Substitutions in a minibinder against a BolA family regulator

The starting design is a helical minibinder of 69 residues that lies across the strands and loops of a bacterial BolA family transcriptional regulator. All structures and binding outcomes here come from computation, and none has been tested by experiment.

Target sequence: MENAQLLQSLEAVAGELAVEIRQEDLEGSSGGLYRLHGHACILVDRNLSVSERVDLMARSLARLPLDGVFMPPTVRQLLENRATPPPEASDAERP

Starting binder: SLKKFRKNLSPKMREYFDKAMKELGEDASEEEIQALAEKYMDQSPEKEARNLAVSLFEMLNVLEEEANQ

This is the structural model for those sequences.
């Protein structure tokens, strides 16, 4: 799946989750997922490439609950691979 | 940690971070950090305000990540 198709799918997922996307001219940051006045918002640096936008969107959306959201299986796998491991996969260094 | 986060910022973004931290004070809660970031984002047509807001939002993300480790 090409990055442009991935980006389109990730934008559709954001729409399903009522996440606003804002493009801004940022200095020293690519952007990220932030809460703004009670709403989820992804800020995206205007100068990012398509591949950089895919990475930012995937990292951001992976932090949100995705149950019941329609998406292509490849996109769901991408987001699930970036999610934090379950708590039961706990500290292996526990004495 | 916030020290490591600050160290990796560009010199310009580090200036924004230090300015925001001075306004927050030593004992700022995550809620106070969030409120200041939103205040600056509301002034976002100004480049300084936008970058101050982003630096505060990224600080919140670092704090959240440390809490999850």
């Amino acid at each position: 799946m090409e990055n442009a198709q991935l980006l389109q799918s990730l934008e559709a997922v954001a729409g399903e989750l009522a996440v606003e996307i804002r493009q801004e001219d940022l200095e020293g940051s690519s952007g990220g997922l932030y809460r703004l006045h009670g709403h989820a918002c992804i800020l995206v640096d205007r100068n990012l490439s398509v591949s950089e936008r895919v990475d930012l969107m995937a990292r951001s959306l992976a932090r949100l609950p995705l149950d019941g959201v329609f998406m292509p299986p490849t996109v769901r796998q991408l987001l699930e691979n970036r999610a934090t491991p379950p708590p039961e996969a706990s500290d292996a260094e526990r004495p | 940690s916030l020290k490591k986060f600050r160290k990796n910022l560009s010199p310009k973004m580090r200036e924004y971070f230090d300015k925001a931290m001075k306004e927050l004070g030593e004992d700022a809660s995550e809620e106070e950090i969030q409120a200041l970031a939103e205040k600056y984002m509301d002034q976002s047509p100004e480049k300084e305000a936008r970058n101050l807001a982003v630096s505060l939002f990224e600080m919140l993300n670092v704090l959240e990540e440390e809490a999850n480790q």

The binder's helix 3 rests against target R35, L36, H37 and L43. Helix 4 runs past the target loop around E27 and on to target Y34 and R63, while helix 2 also reaches target E27. Each mutant is compared with the reference, the best design so far. Substitutions always refer to the binder.

Problem. Binder Q34 hydrogen-bonds to the backbone of target R35, and binder D42 to target H37. What follows from Q34N with D42Y?

Solution. The pair is predicted to impair binding greatly, and the mutant cannot be placed reliably. Asparagine may fall short of the backbone, or tyrosine may be too bulky beside the histidine.

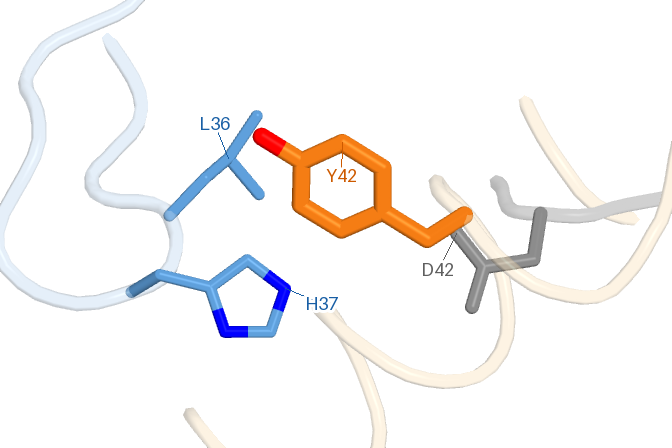
D42Y near target L36 and H37, with the old side chain gray, the new one orange and target residues blue. Throughout, dashed lines are the polar contacts of just the one model drawn; the description keeps to bonds found in a majority of the models.

Problem. Binder M41 lies against target L36 and L43. How does M41R fare alongside Q34Y, which replaces the glutamine bonded to target R35?

Solution. This mutant is expected to be a much weaker binder, and its position is uncertain. A charge against two leucines is plausibly costly, though the ring at position 34 could also be responsible.

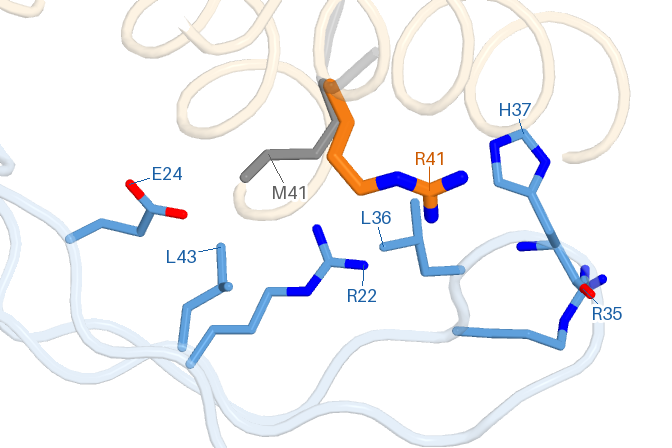
M41R, overlaid on the earlier pose, near target R22, E24, L36 and L43.

Problem. Binder N61 only grazes target L33, Y34 and R63. What happens when N61Q accompanies M41L, at the contact with the two target leucines?

Solution. The combination is predicted to be neutral, so the reference stands. L41 keeps both leucine contacts, suggesting that another aliphatic side chain can serve. The longer Q61 touches target Y34 and hydrogen-bonds to target R63 and the L33 backbone, but binder M13 leaves target E27. Extra contacts need not yield a predicted gain.

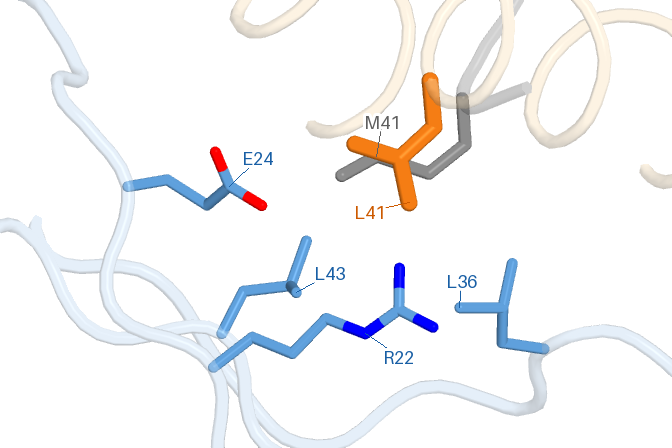
M41L beside target R22, E24, L36 and L43.

Problem. Binder Q34 bonds to the target R35 backbone, and binder E64 forms a salt bridge with target R63. What do Q34A and E64A do?

Solution. They are computed to be unfavorable, with no dependable pose. Alanine can make neither side-chain interaction, and either loss might matter.

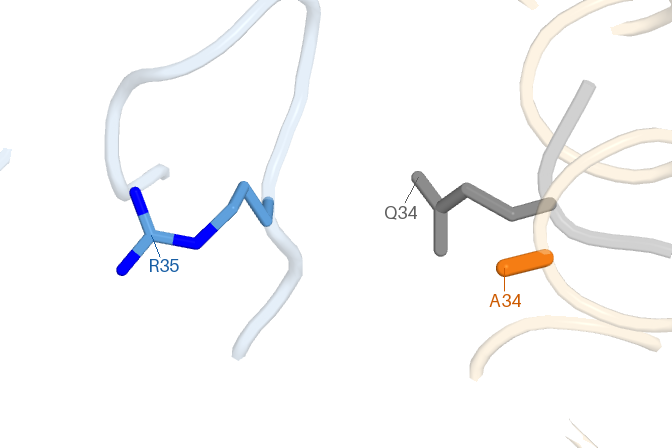
Q34A beside target R35.

Problem. Binder M13 touches target E27, and binder F57 rests on target Y34. How does a mutant with M13R and F57L compare?

Solution. It is predicted to improve binding greatly and becomes the reference. R13 hydrogen-bonds to the backbone of target E27 and lies along target G28 and S29. L57 keeps target Y34 and adds L36. Binder Y16 also settles against target E27, and binder N61 bonds to the target L33 backbone. A long hydrogen-bond donor probably suits the loop's exposed backbone, and a branched side chain the hydrophobic patch, but their shares cannot be separated.

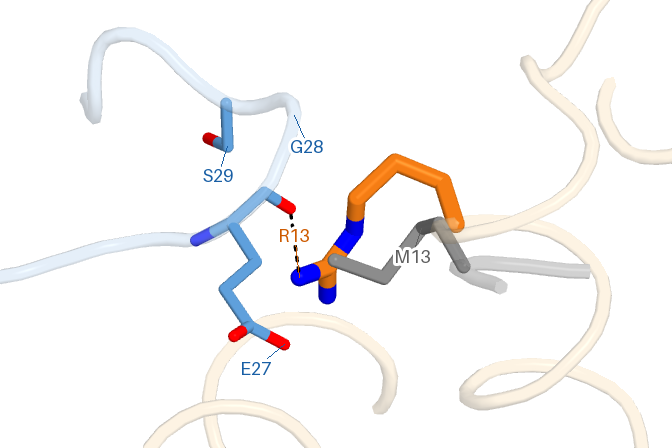
M13R beside target E27, G28 and S29.

Problem. Binder N51 touches target E27 and bonds to its backbone, while binder E58 touches and hydrogen-bonds to target Y34. What is the effect of N51D with E58R?

Solution. The prediction is strongly deleterious. D51 puts a negative charge near target E27, and R58 leaves the tyrosine for target S30. Binder R13 trades its backbone bond for a salt bridge with target E27, and binder Y16 loses its bond to that residue. Repulsion and the lost tyrosine contact are both plausible causes.

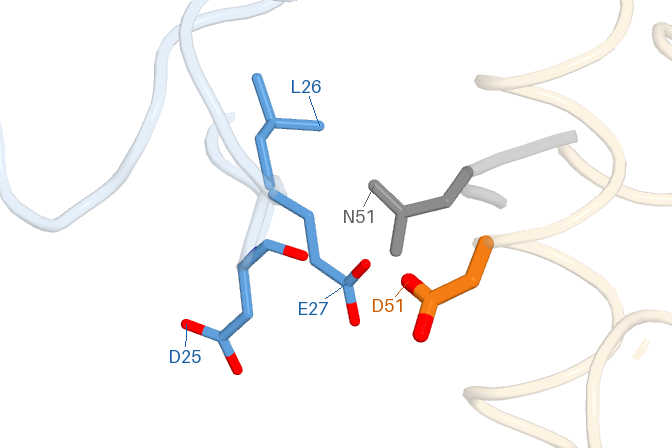
N51D beside target D25, L26 and E27.

Problem. Binder K12 lies against target E27, and binder E38 touches target H37 and bonds to its backbone. Where do K12N and E38T lead?

Solution. A far weaker binder is expected, and no trustworthy arrangement emerges. Both new side chains are shorter and may fail to reach their partners.

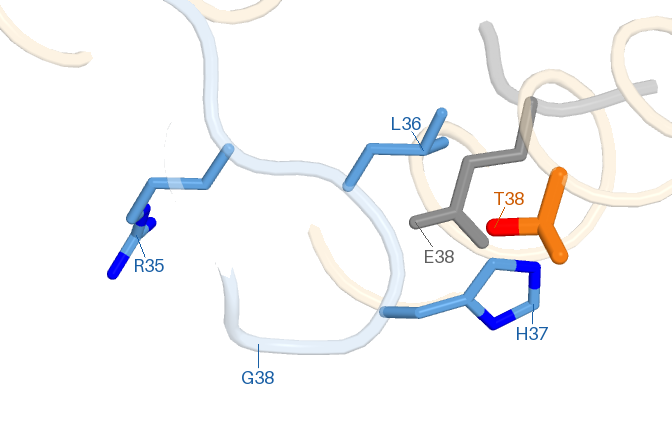
E38T near target R35, L36, H37 and G38.

Problem. Binder E38 and D42 both hydrogen-bond to target H37, the former through its backbone. What comes of E38Y with D42N?

Solution. These substitutions are predicted to impair binding. Y38 lies against target L36 and H37 without the hydrogen bond, and N42 merely brushes target R22. Binder Q34 and R50 also lose their bonds to the target backbone. The new packing apparently cannot make up for the lost polar contacts.

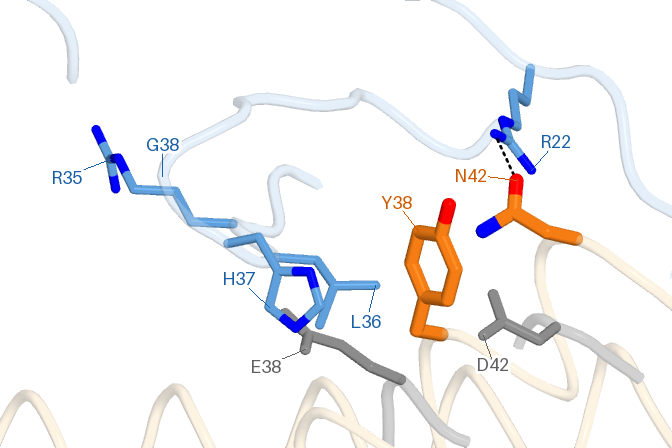
E38Y and D42N near target R22, R35, L36 and H37.

Problem. Binder Y16 touches and hydrogen-bonds to target E27, whereas binder E65 hardly reaches target R63. What do Y16L and E65D bring?

Solution. The result is computed to be highly unfavorable. The binder adopts a different pose, in which neither new residue holds a lasting contact. Losing the tyrosine hydroxyl is the likelier cause, although it is not tested alone.

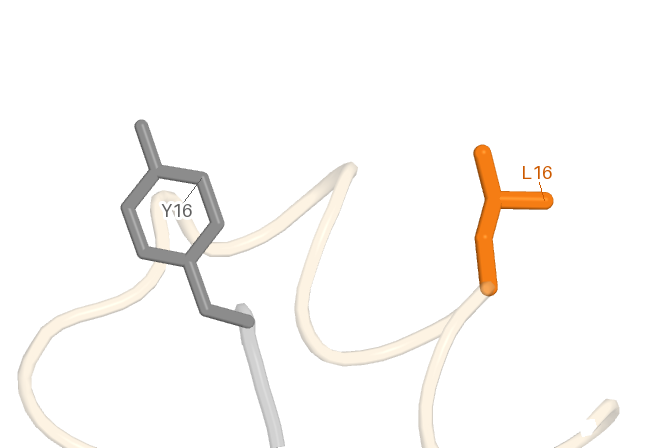
Y16L, with the old binder overlaid on the new pose and no target residue near enough to show.

Problem. Binder K47 forms a salt bridge with target E27, and binder E58 bonds to target Y34. How do the charge-preserving K47R and E58D fare?

Solution. The mutant is expected to be a weaker binder. The pose shifts, R47 has no stable partner, and D58 bonds to target S29 and the S30 backbone instead of the tyrosine. Binder Y16 lets go of target E27. Side-chain length and shape seem to matter as well as charge.

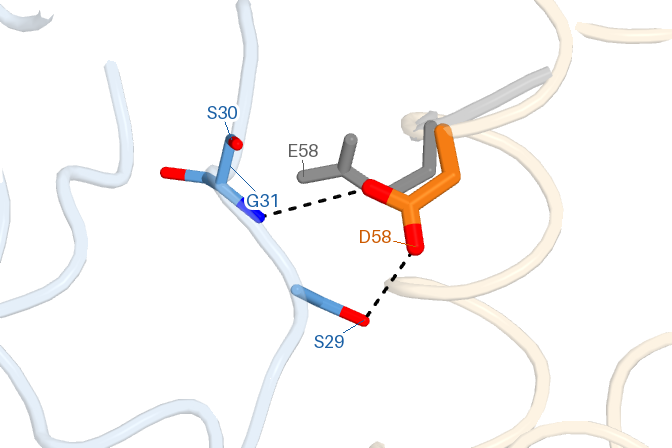
E58D near target S29, S30 and G31, with the old binder overlaid on the new pose.

Problem. Neither binder E30, in helix 3, nor binder E46, in a loop, keeps contact with the target. What happens with E30M and E46N?

Solution. The pair is predicted to be beneficial and is carried into the new reference. Neither new residue engages the target, so contacts offer no explanation. Removing two negative charges might ease the approach to an acidic target loop, but that is conjecture.

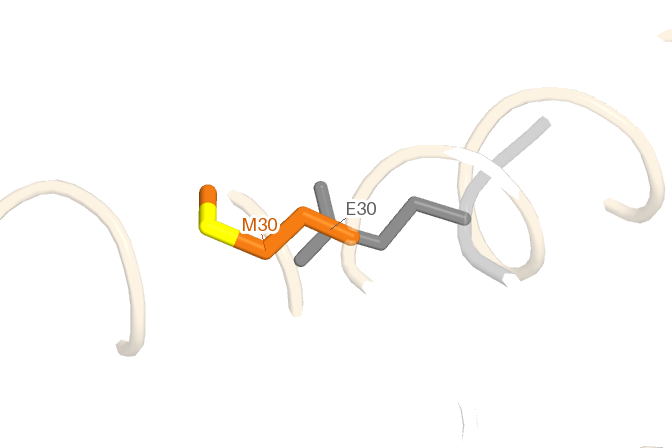
E30M, with no target residue near enough to show.

Problem. Binder N51 bonds to the target E27 backbone, and binder E58 to target Y34. What about N51H with E58M?

Solution. Binding is predicted to be severely impaired, and the placement is unreliable. Methionine cannot replace the glutamate's hydrogen bond, and histidine may fit poorly against the loop.

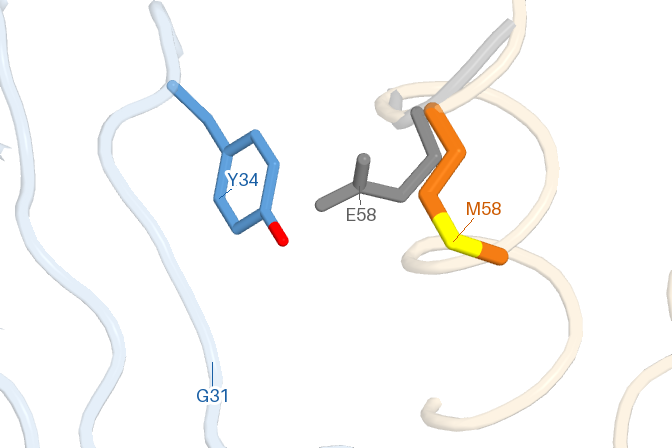
E58M, overlaid on the earlier pose, near target G31 and Y34.

Problem. Binder R13 lines target E27, G28 and S29, and binder L57 touches target Y34 and L36. What do R13M and L57F, the starting residues, do in this background?

Solution. The reversal is computed to be very unfavorable. M13 touches target E27 and G28 without the backbone bond, and F57 touches only target Y34. This supports the value of the arginine and leucine as a pair, still without separating them.

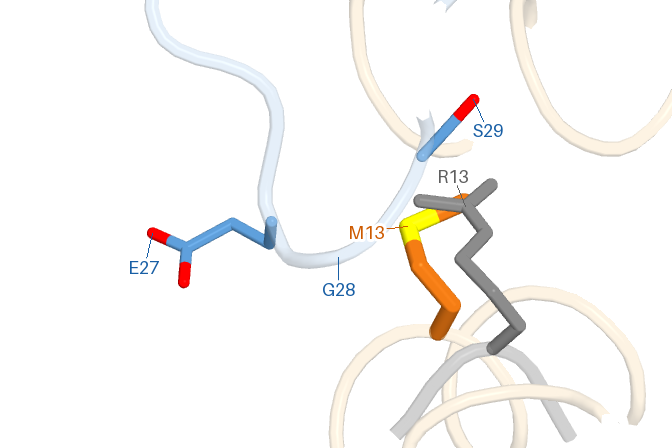
R13M beside target E27, G28 and S29.

Problem. Binder K47 rests against target E27, and binder L57 against target Y34 and L36. How do K47H and L57G compare with the reference?

Solution. Together they are predicted to be strongly deleterious. H47 touches target D25 and hydrogen-bonds to E27, but binder R13 and Y16 lose their bonds to that glutamate. G57 scarcely meets target Y34. Glycine probably leaves the hydrophobic patch uncovered and may loosen the helix.

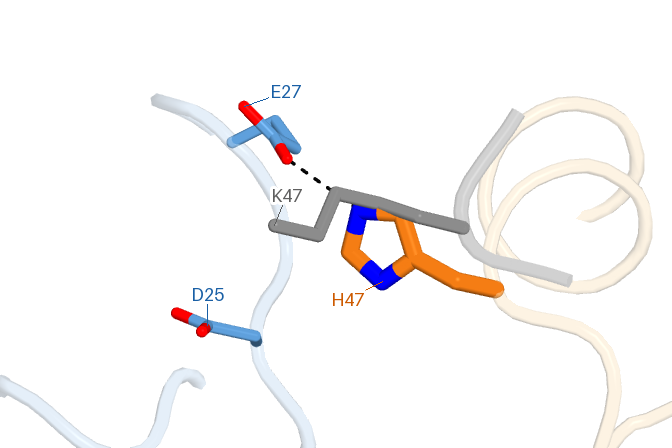
K47H beside target D25 and E27.

Problem. Binder K12 touches target E27, while binder E38 contacts target L36 and bonds to the H37 backbone. What results from K12L with E38K?

Solution. This is expected to be a much weaker binder. L12 still touches target E27, but K38 makes only glancing contact. Binder Q34, M41 and D42 lose their contacts with target R35, L36 and H37, respectively. Lysine cannot accept a hydrogen bond as glutamate does, which may unseat helix 3.

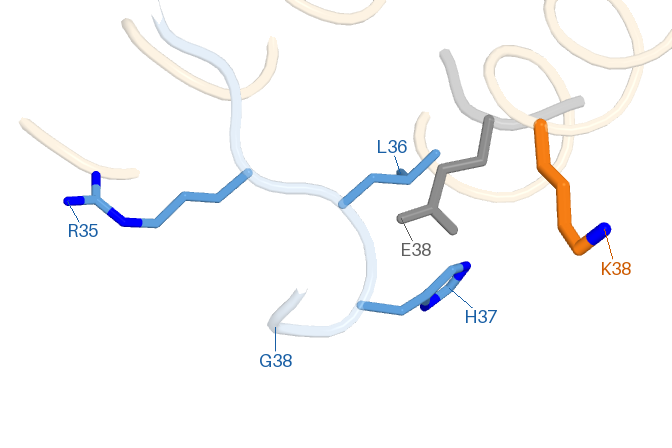
E38K near target R35, L36, H37 and G38.

Problem. Binder K4, in helix 1, has no lasting target contact, and binder S44, in a loop, just skims target R22. What do K4E and S44K change?

Solution. They are predicted to improve binding and are kept. Neither new residue stays in touch with the target. Elsewhere, binder M41, D42 and K47 gain contacts with target L43, H37 and D25, respectively, while binder R50 and N51 lose some with the loop. The effect seems indirect, and these exchanges do not clearly explain it.

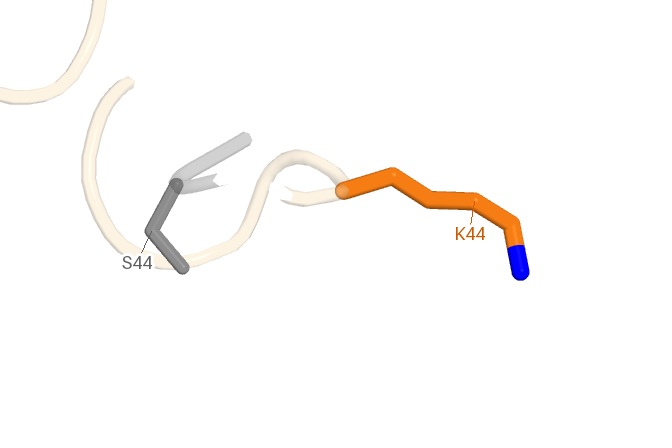
S44K, with the old binder overlaid on the new pose and no target residue near enough to show.

This last reference is the best design overall, carrying K4E, M13R, E30M, S44K, E46N and F57L. Its interface is modelled with confidence, and it is expected to be a far stronger binder than the starting design.

Final binder: SLKEFRKNLSPKRREYFDKAMKELGEDASMEEIQALAEKYMDQKPNKEARNLAVSLLEMLNVLEEEANQ

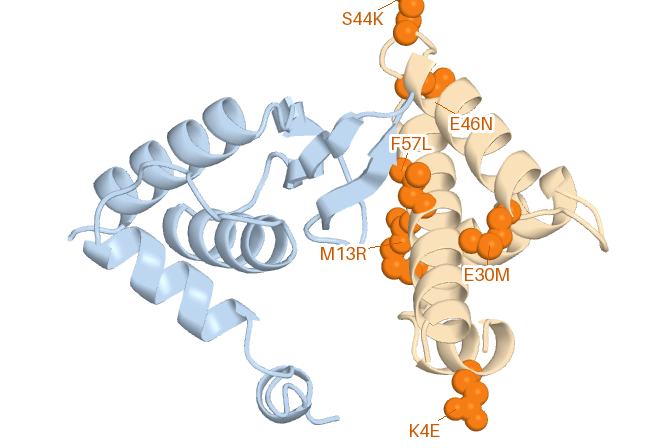
The final complex, with the target pale blue, the binder pale orange and side chains that differ from the start as orange spheres.

Because the substitutions come in pairs, preferences at single positions remain inferences. Around target E27, the predictions favor hydrogen-bond donors and positive charge: binder R13 and N51 for the backbone, and Y16 and K47 for the carboxylate. Binder K12 adds contact there, R50 pairs with target E24, and V54 covers target L26.

Against target Y34, L36 and L43, the predictions favor aliphatic side chains, with leucine at binder position 57 and methionine or leucine at 41. Around these they favor polar residues of the right reach: binder Q34 for the target R35 backbone, E38 and D42 for target H37, and E58 for target Y34. On this evidence, avoid negative charge at binder position 51, positive charge at 38, 41 or 58, glycine at 57, and shortening or enlarging the side chains that make those polar contacts.